Mutations in a nanobody designed against a DUF5666 domain-containing protein

The target is a DUF5666 domain-containing protein from Pigmentiphaga litoralis.

Target sequence: MTALSLAVLCSLAVAHGDWPAQHGGIMNEGGETSFELIQKGKATTVCLSDHGKPIATRGATGTLQVTRAGKETRHDIKAVANGNCLAASGAVMALRAGDTALARVEQADGSVVIGRFAVR

Starting nanobody, numbered sequentially along the chain: QVQLQESGGGLVQAGGSLRLSCAASGSISSKFDFGWYRQAPGKEREQVAGILSFGVTFYADSVKGRFTISRDNDTVYLQMNSLKPEDTAVYYCAADRGQGVNLGYDYDYWGQGTQVTVSS

This is the structural model for those sequences.
């Protein structure tokens, strides 16, 4: 009597937000597209990737919403030429533990991707 | 380690142009961020421009529209147009390995500086 074990083909889903930061920024939580949020000098930048591969952002626009203690501040972001990043046109407050951010990016083809950040 | 050598400074009349160069050598890589700083006598050093390893640039308000930072491999440039007497200063190139969300301007490596003098 051969007991055939129920071998369950377990697909281990790896969340896209598990990819490591490439510029020392913070990575989004959850979602299919990886977002990296970087602040250095006077620049605040969001960079997009899929499974470690840069996603071109030529012609993309979007917004970065920062929330601190329930107060929301919204900033326009715009593609940096020839890359996978969008930069804020104006100053964004320095993020600290407890802040959250939401990046909403509209690609040139009209598709929209959203990245959520929790600053720790 | 990394060494930075500025060149291209000099005396120029107001309204004129100069192009500064910063040659980086040693343990440099494409991951480095660069900045240009200036210091006039009796004043604190200020950052006038920065370029991040992923191509984002930023400028002090006092030079926006007149100065352009760029990078070609291990050389960083500062194109300075429409120069004013208040641009008179020693200009320094600075660099670091582009890590973290550190919002400071505390770069690890500094050049010796090049004098820019703008006469009226």
């Amino acid at each position: 009597m051969t007991a055939l074990s129920l071998a369950v083909l377990c697909s281990l889903a790896v969340a896209h937000g598990d990819w490591p930061a490439q510029h020392g920024g913070i990575m989004n939580e959850g979602g299919e597209t990886s977002f990296e949020l970087i602040q250095k000098g006077k620049a605040t930048t969001v960079c997009l990737s899929d499974h470690g591969k840069p996603i071109a952002t030529r012609g993309a626009t979007g917004t970065l919403q920062v929330t601190r203690a329930g107060k929301e501040t919204r900033h326009d972001i715009k593609a940096v030429a020839n890359g996978n990043c969008l930069a804020a046109s104006g100053a964004v407050m320095a993020l600290r533990a407890g802040d959250t951010a939401l990046a909403r990016v509209e690609q040139a083809d009209g598709s929209v991707v959203i990245g959520r950040f929790a600053v720790r | 380690q990394v060494q930075l050598q500025e060149s291209g400074g000099g005396l120029v009349q107001a309204g004129g142009s100069l192009r500064l160069s910063c040659a980086a050598s040693g343990s440099i890589s494409s991951k480095f961020d660069f900045g240009w700083y200036r210091q006039a006598p009796g004043k604190e050093r200020e950052q006038v421009a920065g370029i991040l390893s992923f191509g984002v640039t930023f400028y002090a308000d006092s030079v926006k529209g007149r100065f352009t930072i760029s990078r070609d491999n291990d050389t960083v440039y500062l194109q300075m147009n429409s120069l004013k007497p208040e641009d008179t200063a020693v200009y320094y190139c600075a660099a670091d390995r582009g890590q973290g969300v550190n919002l400071g301007y505390d770069y690890d490596y500094w050049g010796q500086g090049t004098q820019v003098t703008v006469s009226s």

All structures and outcomes described here are computed predictions, and none has been measured experimentally.

The first mutant, D33E/F58I, is much less likely to bind than the starting baseline, by the model. In that baseline, D33 of CDR1 forms a salt bridge with target K40, and F58 of CDR2 lies against target G41, K42 and A43. Glutamate keeps the charge but lengthens its reach, while isoleucine replaces a flat ring with a smaller, branched group. Either could disturb the fit, but the mutant cannot be placed reliably.

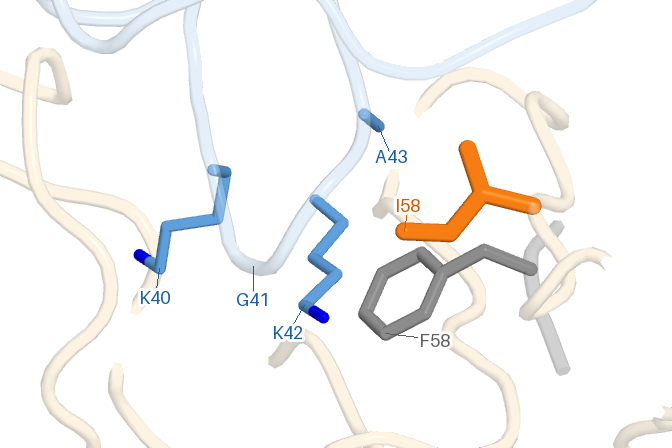
F58I near target K40, G41, K42 and A43, with the old side chain gray, the new one orange and target residues blue. In every panel, a dashed line is a polar contact in that particular model; the description keeps to bonds found in a majority of the models.

With D33L/G100L, predicted affinity falls sharply. Leucine at 33 cannot form the salt bridge to target K40. G100, in CDR3, makes a backbone hydrogen bond with target G24, which may depend on a conformation that glycine adopts more easily than leucine. Both explanations are inferences, since no dependable pose emerges.

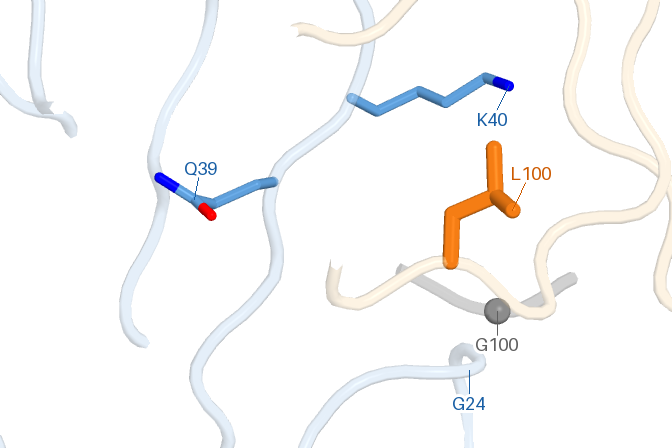
G100L with target G24, Q39 and K40.

V56Q/L103N lowers predicted affinity. In the baseline, V56 of CDR2 touches target V80, and L103 of CDR3 rests against target Q39 and A94. Both mutations put a polar amide where a hydrophobic group sat, which could be costly without a hydrogen-bonding partner, although the new arrangement is uncertain.

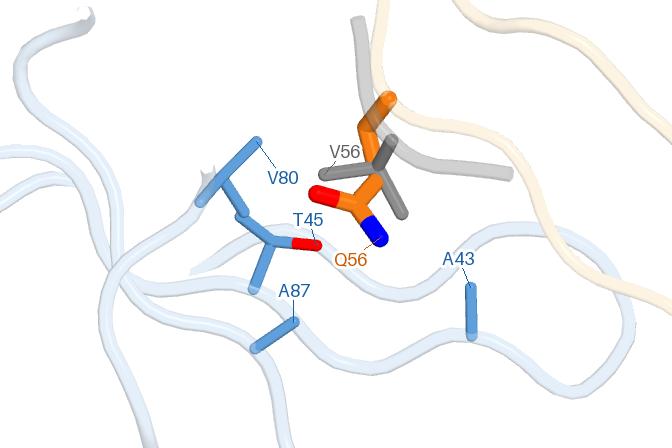
V56Q with target A43, T45, V80 and A87.

The model rates S53A/G55I, both in CDR2, far less likely to bind. S53 only grazes target H23 and G55 has no consistent partner, so lost contacts explain little, and the mutant has no trustworthy pose. A branched residue in place of glycine may distort the loop that presents the binder's F54.

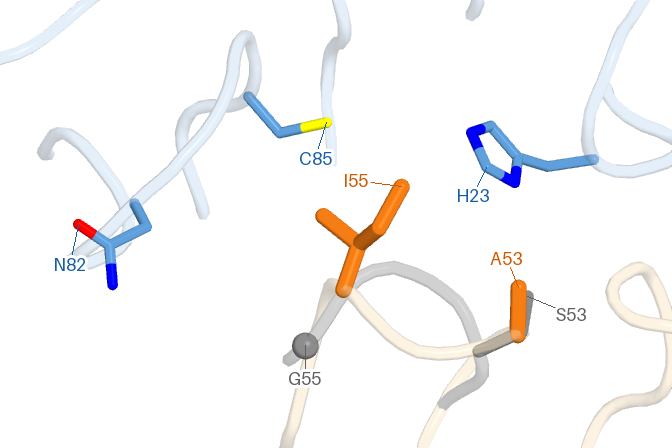
G55I and S53A with target H23, N82 and C85.

Predicted affinity falls for F54K/V56Y. The baseline's F54 covers a largely nonpolar patch formed by target H23, I38, T45 and C47. Lysine would bring a charge into it, while tyrosine needs more room than V56 occupies beside target V80. The model settles on no binding mode that could distinguish these effects.

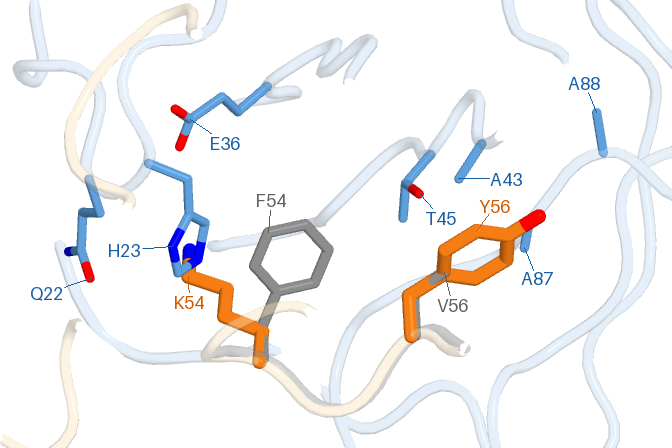
V56Y and F54K, overlaid on the earlier pose, with target Q22, H23, E36, A43, T45, A87 and A88.

G98S, alone in CDR3, makes the nanobody less likely to bind, by the model. G98 has only glancing contact with target H23 and K40, and the mutant's placement is uncertain. Serine may restrict this version of the loop, but the contacts give no clear explanation.

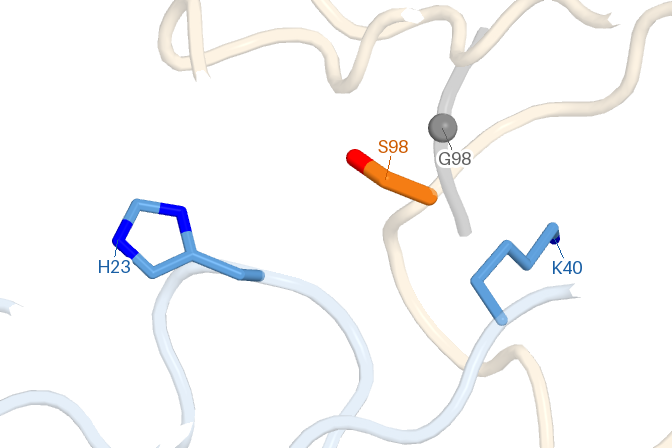
G98S with target H23 and K40.

For L52F/Q99D, predicted affinity rises. L52 of CDR2 touched only target K40, whereas F52 also reaches I38 and A43, suggesting that the ring covers these strands more fully. Position 99 stays peripheral: glutamine brushed target H23 and G24, and aspartate brushes G24.

The pose also shifts. Binder Q47 and K64, in the framework, gain hydrogen bonds to the backbone of target K42 and S89 respectively, and the backbone of binder R97 bonds to target K40. Binder F54 loses target C47, binder F58 loses target G41, and binder V101 gives up its backbone bond to target G24. Neither mutation can take sole credit, and both enter the baseline.

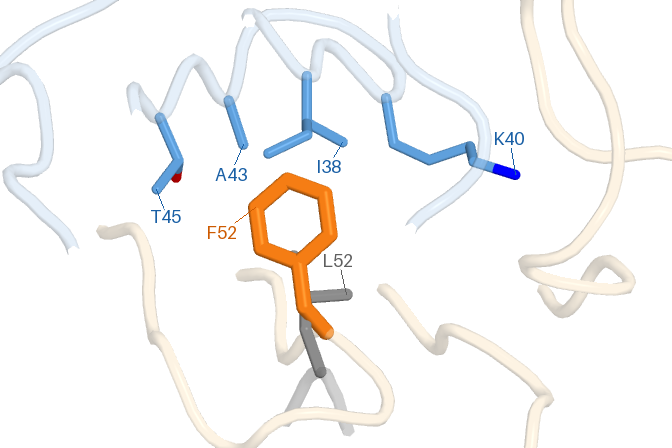
L52F with target I38, K40, A43 and T45.

F58R/V101T brings a large fall in predicted affinity. The baseline's F58 now lies against target K42, A43, G90 and A91, where arginine would exchange an aromatic face for a positive charge near a lysine. V101 of CDR3 only skims target G24 and G25. Position 58 is thus the likelier cause, though there is no reliable structure to support this.

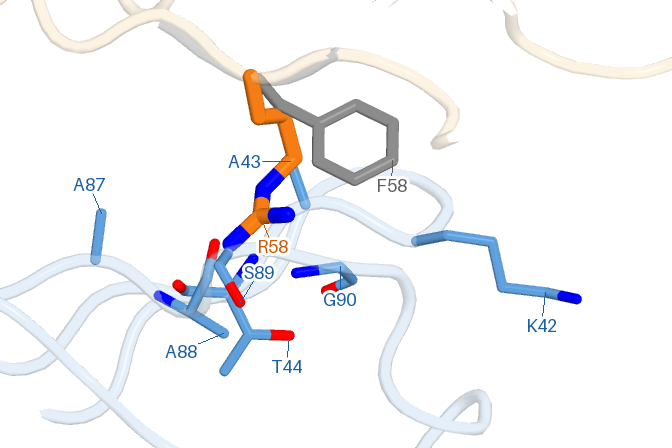
F58R, overlaid on the earlier pose, with target K42, A43, T44, A87, A88, S89 and G90.

Y105W, in CDR3, leaves predicted affinity about the same. Tryptophan keeps the tyrosine's backbone hydrogen bond with target G41 and adds packing against target G41 and A94. That extra surface apparently contributes little, and the baseline keeps Y105.

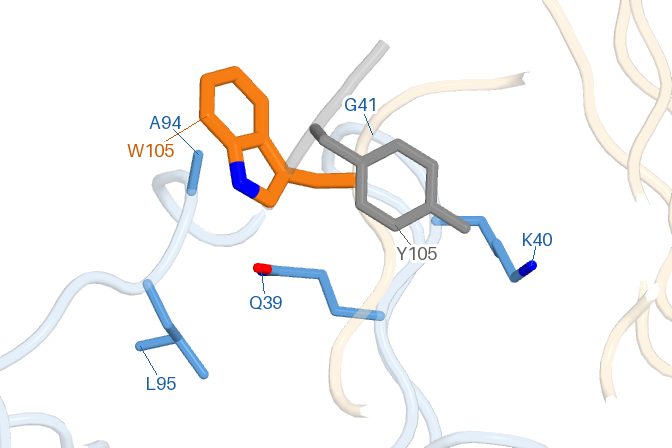
Y105W with target Q39, K40, G41, A94 and L95.

Y105R, at the same position, is more likely to bind, by the model. The backbone bond to target G41 persists, and arginine makes no new contact of its own. Elsewhere, binder Q47 gains a hydrogen bond to the backbone of target K40, and binder L103 reaches target L37. The benefit may therefore be indirect, arising from how the neighbouring residues settle. R105 joins the baseline.

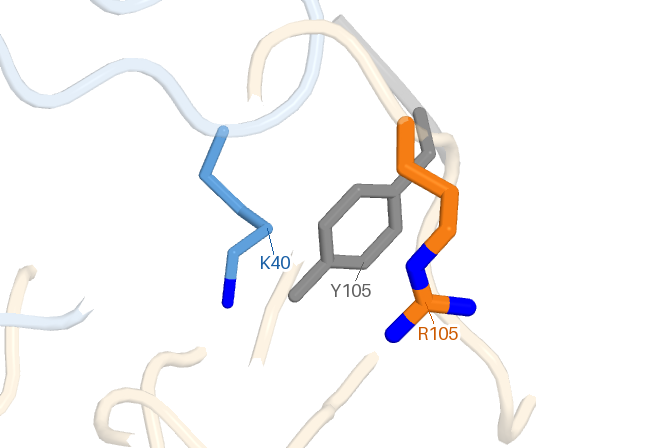
Y105R with target K40.

Predicted affinity drops steeply with F54Y/Y59H, both in CDR2. Y54 retains the phenylalanine's contacts with target H23 and I38 and adds T45, while H59 loses the tyrosine's slight touch on target S89. Binder F52 also leaves target I38, binder F58 leaves target A91, and binder R105 loses its bond to target G41. The added hydroxyl or the changed ring at 59 may unsettle the wider interface.

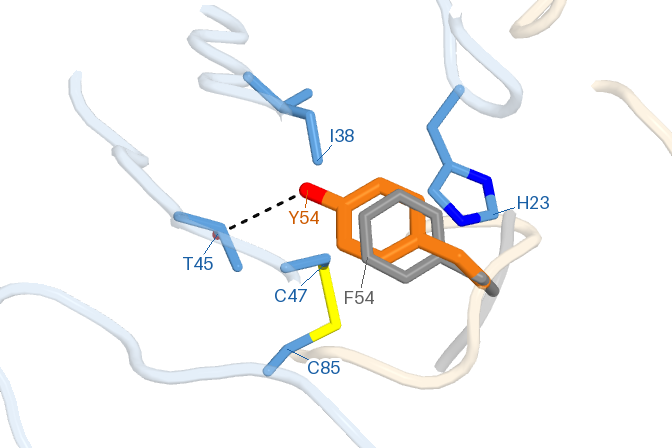
F54Y with target H23, I38, T45, C47 and C85.

F52L/D99R is far less likely to bind, by the model. It removes the ring that spans target I38, K40 and A43 and reverses the charge of a residue that merely brushes target G24. No credible pose results, so lost packing cannot be separated from an electrostatic effect.

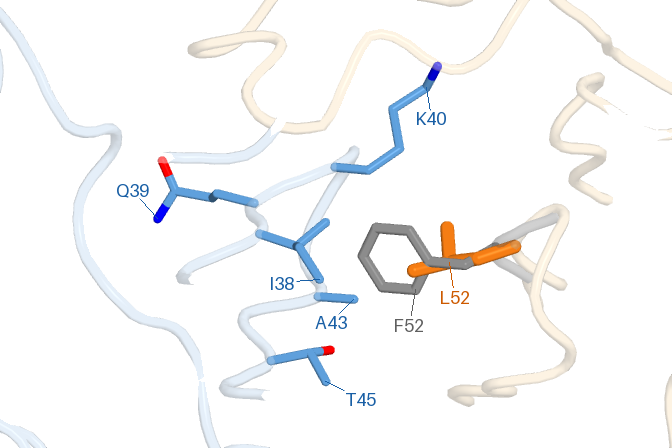
F52L with target I38, Q39, K40, A43 and T45.

On the present baseline, G98S makes no appreciable difference to predicted affinity. Glycine now forms a backbone hydrogen bond with target G24, and serine preserves it. The earlier penalty evidently depended on the surrounding sequence or pose, rather than on a strict need for glycine. The baseline is unchanged.

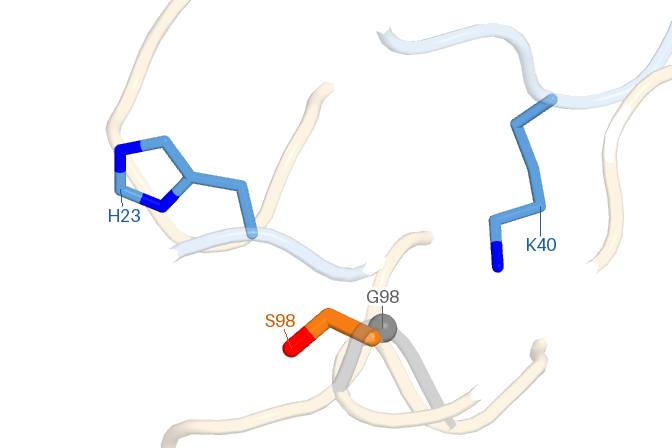
G98S with target H23 and K40.

The single CDR3 mutation G104W causes predicted affinity to fall heavily. The backbone of G104 hydrogen-bonds to target Q39, holding the loop close to that strand. Tryptophan probably lacks either the room or the backbone freedom to do so, and the model cannot dock the mutant with any certainty.

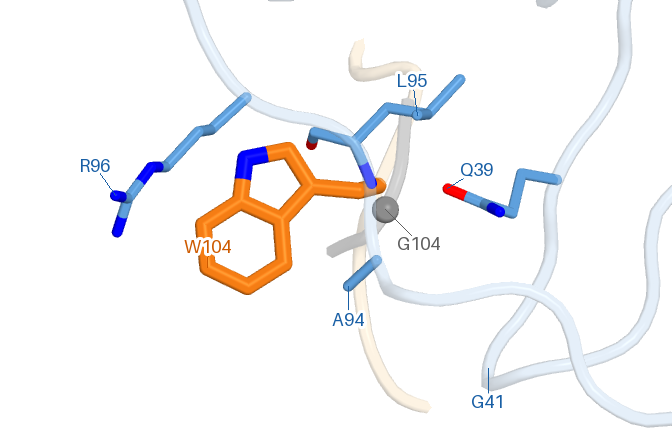
G104W with target Q39, G41, A94, L95 and R96.

The model finds F58W/G98I more likely to bind. W58 keeps the phenylalanine's packing against target A43, G90 and A91 and adds hydrogen bonds to the backbone of target A88 and G90. An indole suits such a site because it offers both a broad face and an NH donor. I98 loses the glycine's bond to target G24 and only grazes H23 and G24.

Elsewhere, binder F54 regains target C47, and framework D61 bonds to target S89 and the backbone of G90. Binder D33 loses its salt bridge to target K40, binder F52 leaves that lysine, and binder K64 releases target S89. The contacts point to W58, but its effect is not isolated. Both mutations pass into the baseline.

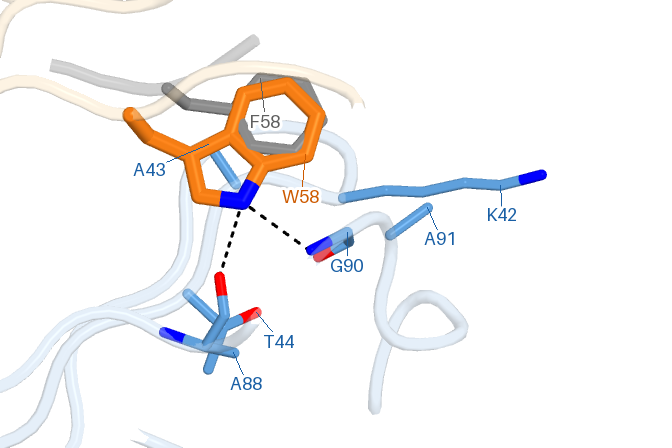
F58W with target K42, A43, T44, A88, G90 and A91.

With W58I/I98S, predicted affinity falls a long way. I58 touches target A43 and A87 but loses G90, A91 and the indole's hydrogen bonding, while S98 remains marginal near target H23, G24 and K40. Binder D33 and R97 regain bonds to target K40, but binder Q47, D61 and N102 lose theirs to target K40, G90 and G24 respectively.

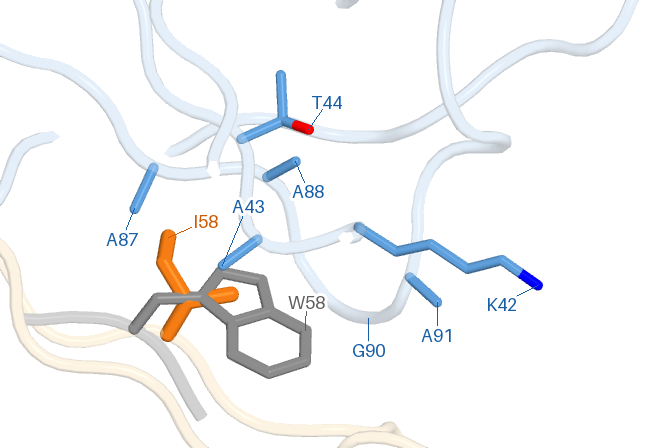
W58I with target K42, A43, T44, A87, A88, G90 and A91.

W58I/D106E is also much less likely to bind, by the model. I58 retains only target A43. In CDR3, D106 lightly touched target K40 and G41, and E106 just reaches G41. Binder D33 recovers its salt bridge and binder G104 gains a backbone-to-backbone bond with target Q39, but binder Q47 releases target K40 and K42, and binder D61 releases target S89. Two different pairings now implicate the loss of tryptophan, and in neither does the restored salt bridge compensate.

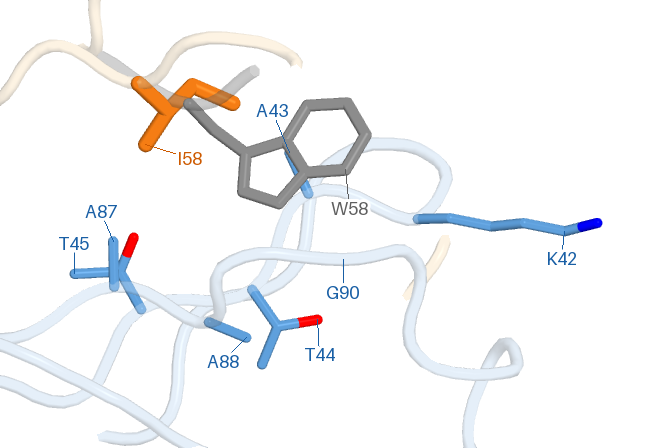
W58I with target K42, A43, T44, T45, A87, A88 and G90.

F52L/N102S produces a large decline in predicted affinity. F52 covered target I38, A43 and T45, whereas leucine touches only K40. In CDR3, S102 preserves the asparagine's backbone bond with target G24, which makes position 52 the likelier cause. Binder F54 picks up target T45 as binder V56 loses it, and binder W58 gains target G41 and K42, but binder Q47 loses its bonds to target K40 and K42.

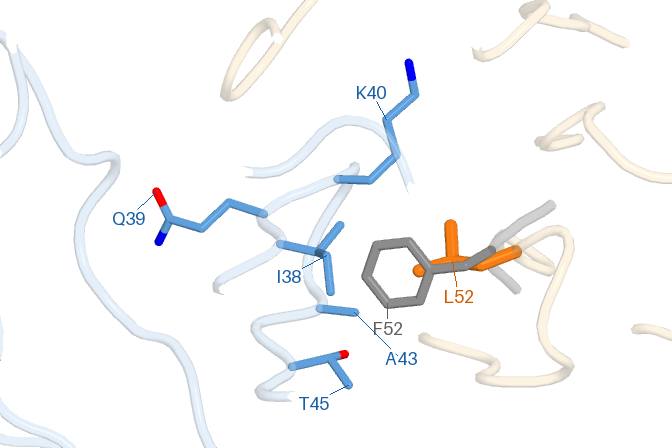
F52L with target I38, Q39, K40, A43 and T45.

The best design overall carries L52F/F58W/G98I/Q99D/Y105R. By the model it is far more likely to bind than the starting nanobody, and its interface is predicted with confidence.

Final sequence: QVQLQESGGGLVQAGGSLRLSCAASGSISSKFDFGWYRQAPGKEREQVAGIFSFGVTWYADSVKGRFTISRDNDTVYLQMNSLKPEDTAVYYCAADRIDGVNLGRDYDYWGQGTQVTVSS

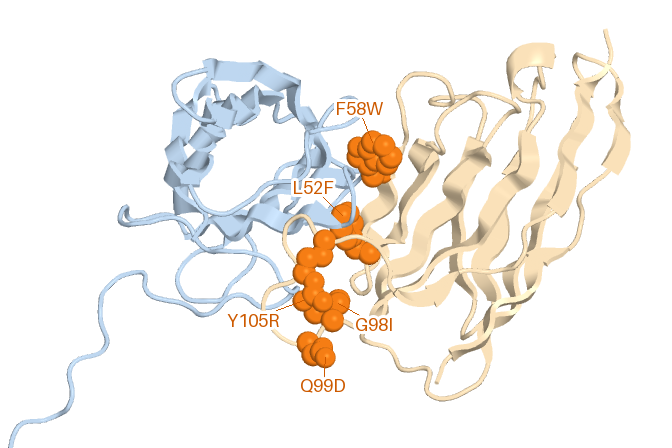
The final complex, with the target pale blue, the binder pale orange and side chains that differ from the start as orange spheres.

The predictions favor a binder with an aromatic CDR2: phenylalanine at 52 over target I38, A43 and T45, phenylalanine at 54 against target H23, I38 and C47, and tryptophan at 58, where target A43, G90 and A91 offer packing and A88 and G90 offer backbone hydrogen bonds. Compact hydrophobic residues complete this surface, with binder V56 against target T45, V80 and C85, and binder L103 among target I26, L37, I38, Q39, L95 and V119.

The favored polar contacts include a salt bridge from binder D96 to target K40, a lysine also flanked by binder D33 and Y107. In the framework, Q47 bonds to the backbone of target K40 and K42, and D61 to target S89 and G90. CDR3 uses the backbone of N102, G104 and R105 to hold target G24, Q39 and G41 respectively, with arginine preferred at 105 over either aromatic tried.

The clearest thing to avoid is bulk at binder position 104. Leucine at 52, isoleucine or arginine at 58, more polar residues at 54, 56 or 103, and large replacements for glycines 55 and 100 are also disfavored by the model, although each was tested only alongside another mutation.